# Minibinder design against biotin carboxyl carrier protein

The target was the biotin carboxyl carrier protein of acetyl-CoA carboxylase from Clostridium.

Target sequence: MNYKEICEIIKTVSDSNLNFAEVKTADLYIKMEKGSVVRENKSVAFSTKEETEEKAISEEDSLECDKKCNEVPDEKDNIETINSPLVGTFYKAASPDSEPYVKIGAKVRRGDIVCIVEAMKLMNEIEAALDGEIIEILVEDGEMVEYNQPLFKIKKTV

Starting binder: GPNYLLLKPKGVPIEMDLKAFYRMIKIYKGEDKNASKEMILLSKMFFALLDKVSDGKGTKKDKKLLKLAAKEFEKAAKKAQ

All structures and binding effects described here were predicted by a model, and none is an experimental finding.

## The binder's N-terminal loop and first helix

K19->A, in the binder's first helix, left predicted affinity about the same, and the starting design remained the parent sequence. The lysine had rested against target M1. The variant could not be placed reliably on the target, so the effect of the shorter side chain on that contact was unknown.

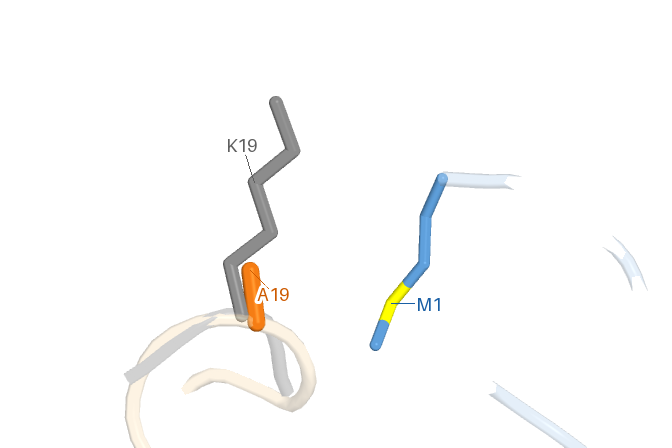
K19->A beside target M1, with the variant laid onto the earlier pose, the old side chain in gray, the new one in orange and target residues in blue. Only one of the repeated predictions is pictured each time, with dashes for its possible hydrogen bonds; some don't hold up in repeat predictions, and the text doesn't count them.

P2->Y, in the N-terminal loop, was level with the parent sequence by the score and was not kept. The proline had only grazed target K24 and T25. Tyrosine offered more surface, but the modelled complex was too uncertain to show whether any of it was used.

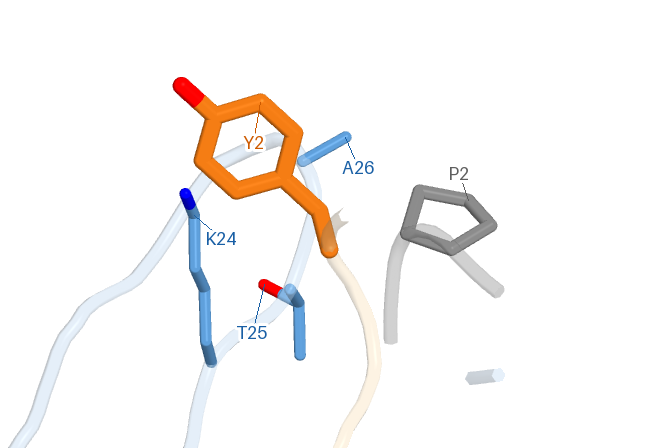
P2->Y near target K24, T25 and A26, with the variant laid onto the earlier pose.

With N3->I, one position along, predicted affinity decreased. The asparagine had lain against target T25 and hydrogen-bonded to the backbone of target A26. No dependable binding mode emerged for the variant, but an isoleucine side chain cannot form hydrogen bonds, which may explain the loss.

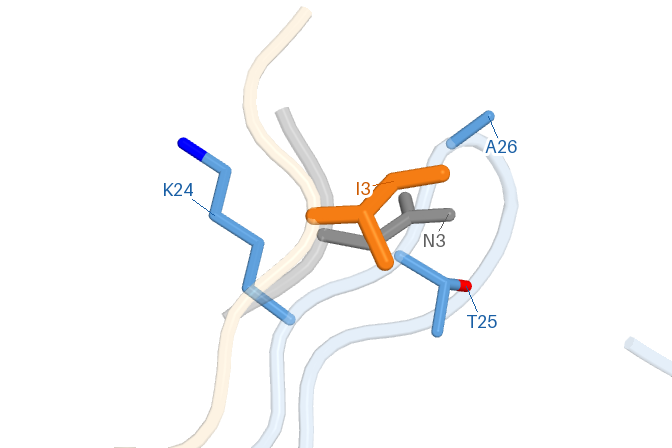
N3->I with target K24, T25 and A26.

## Around the target's V87 and M120 loops

N3->D + L41->R + L65->V made no appreciable difference to the score, and the parent sequence stayed. Binder D3 kept both the T25 contact and the bond to the A26 backbone, consistent with a preference for a small polar residue there. R41 in the second helix still lay against target M144, and V65 in the third still met target M120 and L122. Each replacement thus retained its predecessor's partners, although opposing effects could have cancelled.

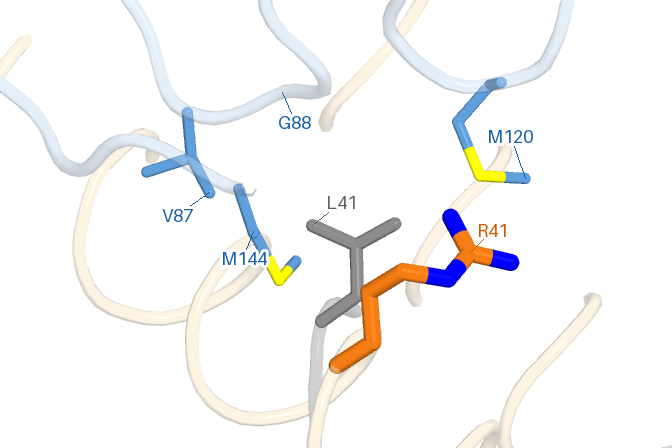
L41->R with target V87, G88, M120 and M144.

M45->N, in the second helix, was superior by the score and gave a new parent sequence. Methionine had packed against target V87, A119 and M120, whereas asparagine sat against L86 and V87 and hydrogen-bonded to the V87 backbone. Loops often leave backbone groups available, and pairing one with a short amide plausibly fixed the helix more precisely than a flexible nonpolar chain had. Elsewhere, binder Y4 gained a hydrogen bond to target E22, binder K44 reached target V87, and binder L68 reached target L122.

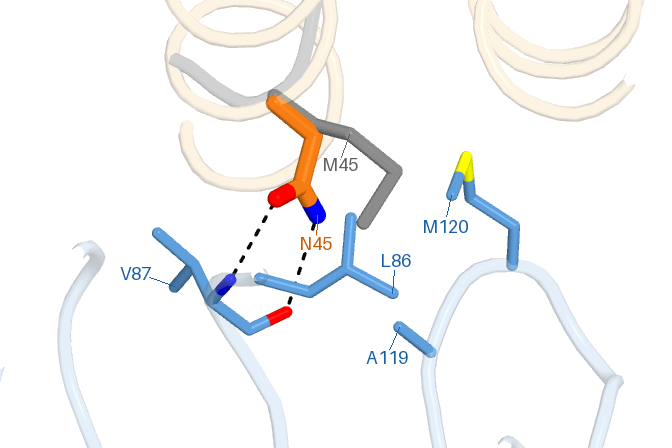
M45->N with target L86, V87, A119 and M120, with the old binder laid onto the new pose.

## The target's N-terminal helix and the interface margins

Predicted affinity decreased with Y22->R, in the binder's first helix. The tyrosine had covered target M1, E5, E8 and I9. Arginine might seem suited to the two glutamates, but it lacks a broad ring to lay over methionine and isoleucine. That explanation remained an inference, because the variant's position on the target was unresolved.

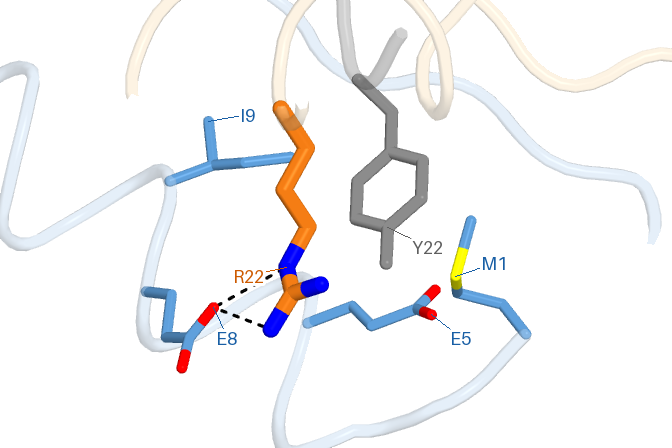
Y22->R with target M1, E5, E8 and I9.

K63->E, a charge reversal in the third helix, scored much like the parent sequence and was not adopted. Neither side chain made lasting contact with the target, which probably explains why the charge mattered so little.

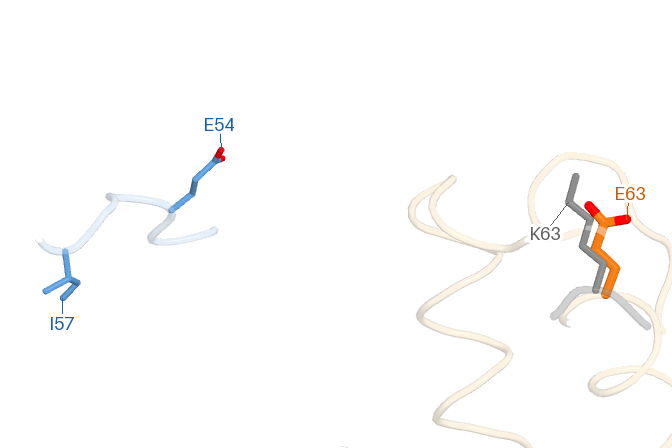
K63->E with target E54 and I57.

The combination P2->Y + K10->L + S54->N was inferior by the score. Binder P2 had been marginal to the interface, K10 in the loop after the strand had no regular partner, and S54 in the second helix had sat against target N17. The variant had no trustworthy placement. P2->Y had been neutral on the earlier parent sequence, which cast suspicion on the other two changes without separating them.

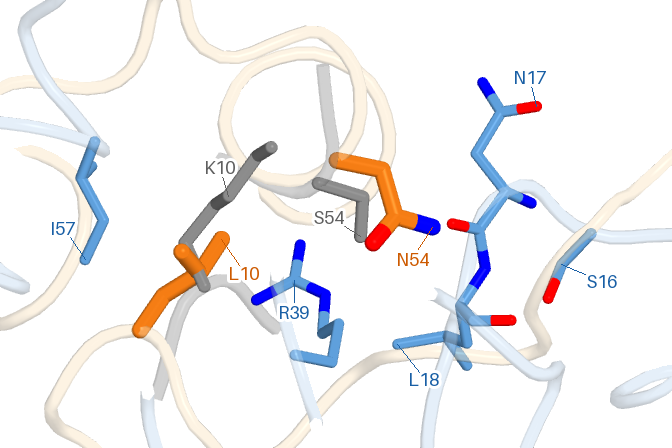
S54->N and K10->L with target S16, N17, L18, R39 and I57, with the variant laid onto the earlier pose.

L5->V + D51->L also decreased predicted affinity. On the binder's strand, L5 had brushed target I9, E22 and V23, while valine settled against V23. In the second helix, position 51 only skimmed target N17 with either side chain. Placing a leucine by this polar residue may have been unfavorable, but the contacts did not explain the decrease or assign it to one change.

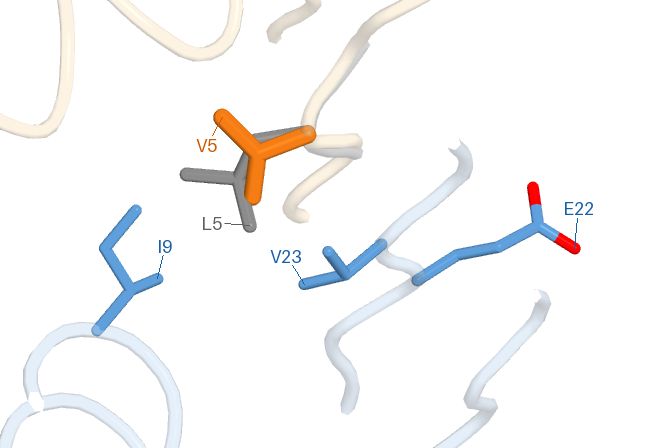
L5->V with target I9, E22 and V23.

G11->I, in the loop following the binder's strand, was far inferior by the score. The glycine had no persistent target contact, and the variant's binding mode could not be established. Glycine permits backbone angles that a branched residue resists, so the change may have distorted the connection between the strand and the first helix.

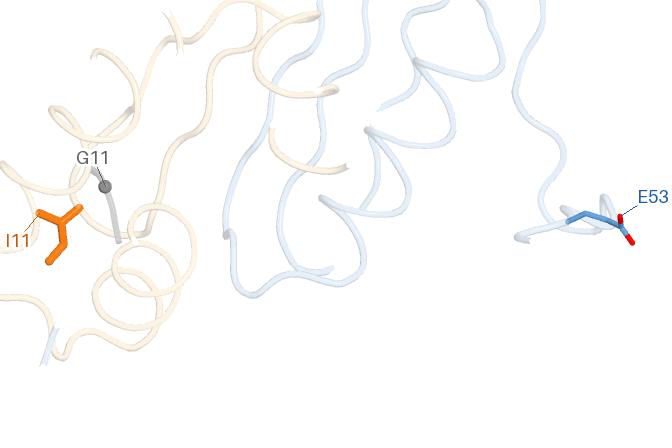
G11->I with target E53.

## The second helix and the paired strands

Predicted affinity increased with L41->M, which was carried forward. The leucine, in the binder's second helix, had touched target M144, and methionine packed against target V87 instead. Its unbranched, flexible nonpolar chain may have fitted better beside the loop already held by binder N45. Arginine, also long but charged, had stayed with M144 in the earlier neutral combination.

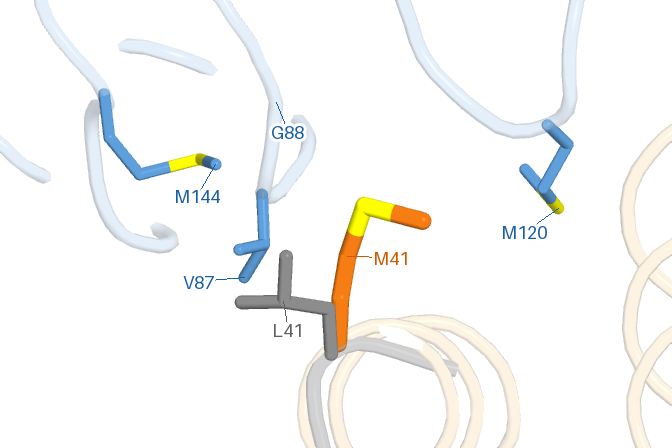
L41->M with target V87, G88, M120 and M144.

L6->R + L42->N was superior by the score, and both changes entered the parent sequence. On the binder's strand, L6 had contacted target F20 and E22 while sharing a backbone hydrogen bond with E22. Arginine gave up F20, kept the backbone bond and the E22 contact, and added a salt bridge to that glutamate. In the second helix, L42 had packed against target M120, which asparagine hardly reached.

Other contacts shifted too. Binder E38 formed a salt bridge with target K121, binder A69 and E72 came against target M120, and binder Y4 lost its hydrogen bond to target E22. The new charge pair at R6 and a resettling of the helices around M120 were both plausible contributors, and this step could not distinguish them.

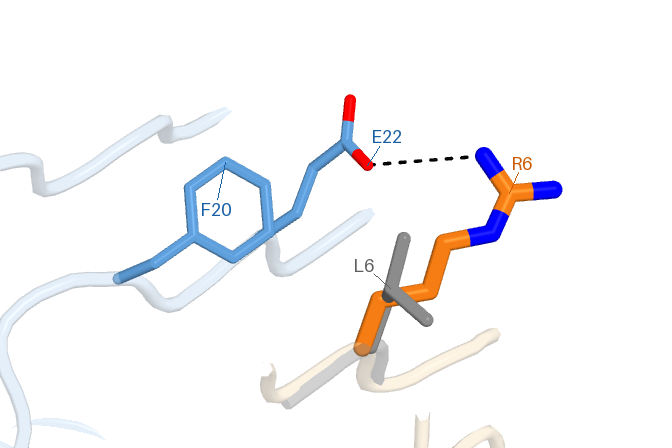
L6->R with target F20 and E22.

L5->I + K71->R left the score essentially unchanged and was not retained. Isoleucine, a branched residue well suited to strands, replaced light contacts to target I9, V13, E22 and V23 with firmer packing on V23. Position 71, in the third helix, had no consistent target partner as either lysine or arginine.

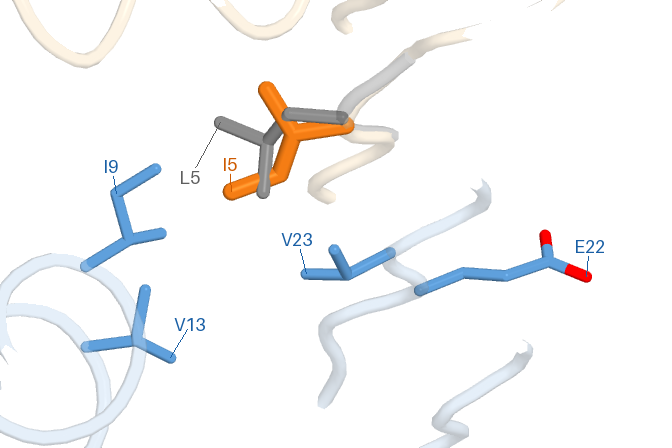
L5->I, from the paired change, with target I9, V13, E22 and V23.

L5->I alone likewise held predicted affinity about level, so the parent sequence kept its leucine. The isoleucine again packed against target V23. One closer contact was apparently worth about as much as the several glancing ones it replaced.

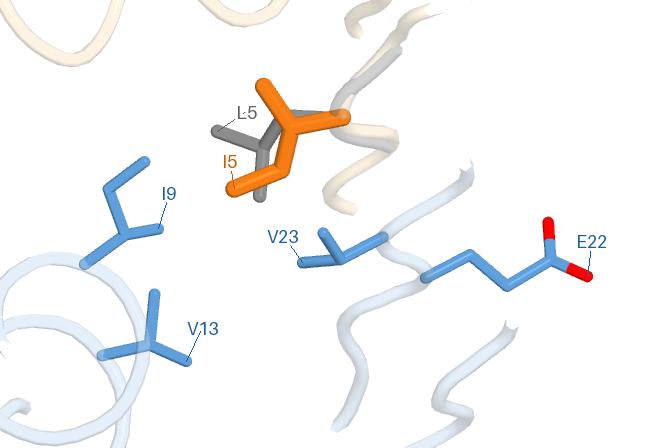
L5->I as a single change, with target I9, V13, E22 and V23.

## Contacts with target N17, Y147 and K121

D55->A, in the second helix, was neither superior nor inferior by the score and was set aside. The aspartate had hydrogen-bonded to target N17, and alanine made no sustained contact. The bond seemed dispensable, perhaps because water could satisfy the same polar groups.

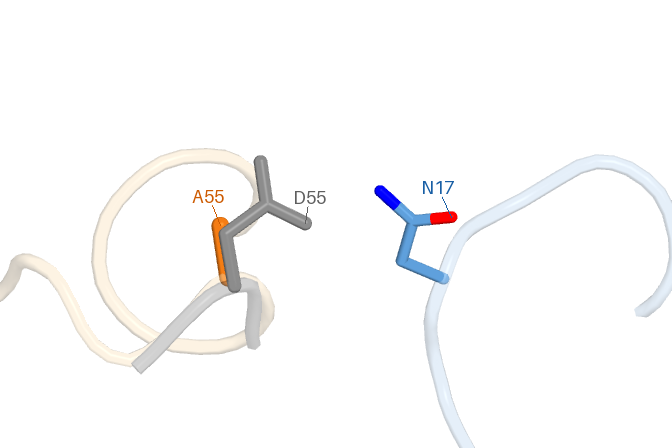
D55->A with target N17.

With L5->I + A48->I + D55->A, predicted affinity increased, and all three changes joined the parent sequence. Binder I5 packed on target V23 as before, and A55 just grazed target N17 without the aspartate's hydrogen bond. In the second helix, position 48 kept its contact with target Y147, now offering the ring a larger nonpolar surface. Binder L65 lost its contact with target L86. Since the other two changes had each been neutral alone, A48->I was the likeliest contributor, but it was never tested singly and the benefit may have required the combination.

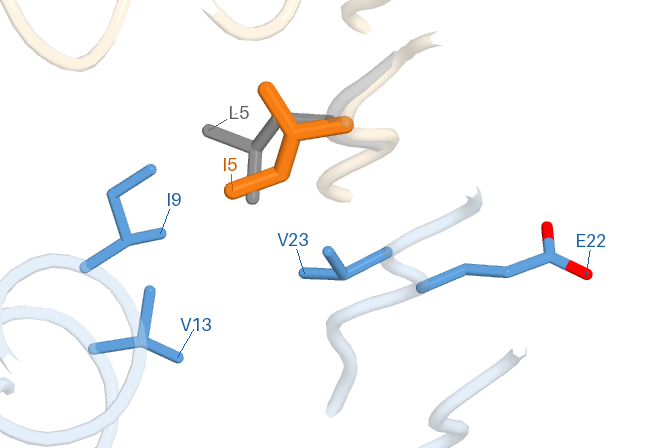
L5->I, from the triple change, with target I9, V13, E22 and V23.

E72->K, in the third helix, sharply decreased predicted affinity and was discarded. The glutamate had lain against target M120 and K121, whereas lysine scarcely met M120 and no longer contacted K121. The salt bridge from binder E38 to target K121 also disappeared, as did the contacts of binder M41 with target G88 and binder N45 with target M120. A positive charge beside K121 probably repelled that loop and loosened the surrounding interface.

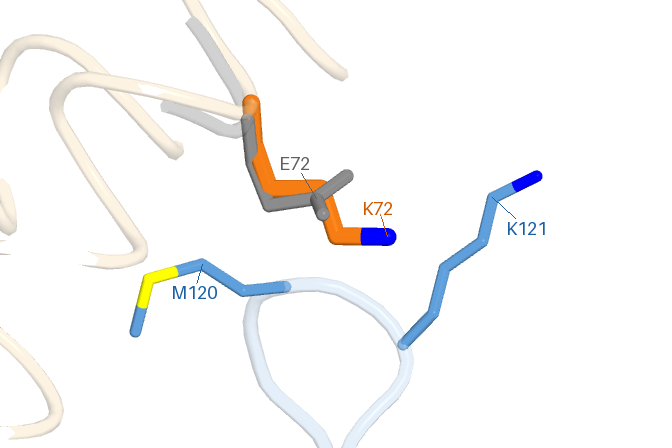
E72->K with target M120 and K121.

## The resulting design and the target's preferences

The best design carried L5->I + L6->R + L41->M + L42->N + M45->N + A48->I + D55->A. It was far superior to the starting binder by the score, and its interface was predicted with confidence.

Final binder: GPNYIRLKPKGVPIEMDLKAFYRMIKIYKGEDKNASKEMIMNSKNFFILLDKVSAGKGTKKDKKLLKLAAKEFEKAAKKAQ

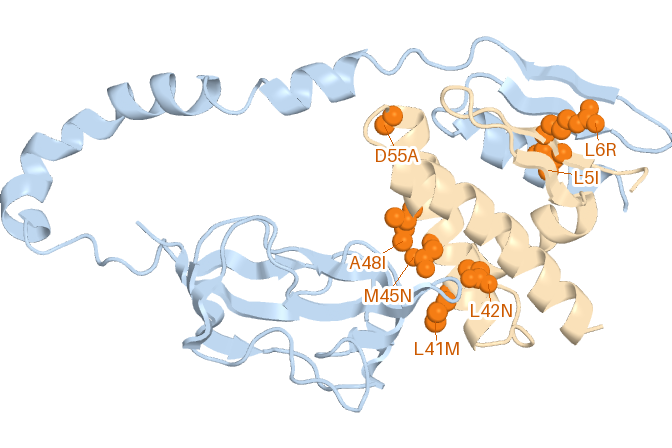
The whole final complex, with the target in pale blue, the binder in pale orange and the side chains that differ from the start as orange spheres.

Along the target's strand, the predictions favored backbone pairing of binder Y4 and R6 with target K24 and E22, with the arginine also supplying a charge partner for E22. Leucine or isoleucine served at binder position 5, and a small polar residue at position 3 bonded to the target's A26 backbone. Against the target's N-terminal helix, the binder kept L18, F21, Y22 and I25 around target I9, along with a salt bridge from binder K26 to target E8.

At the target's V87 loop, the best-supported choices were asparagine at binder position 45, to bond with the backbone, and methionine at 41, for flexible nonpolar packing. Isoleucine at 48 against target Y147 was favored only in combination, as were R6 and N42. Target M120 was covered by binder L49, L65, L68 and A69, while target K121 appeared to prefer acidic neighbors at binder positions 38 and 72.

The predictions argued most strongly against lysine at binder position 72 and against replacing the loop residue G11 with a bulky isoleucine. They also disfavored isoleucine in place of the hydrogen-bonding N3 and arginine in place of the aromatic Y22.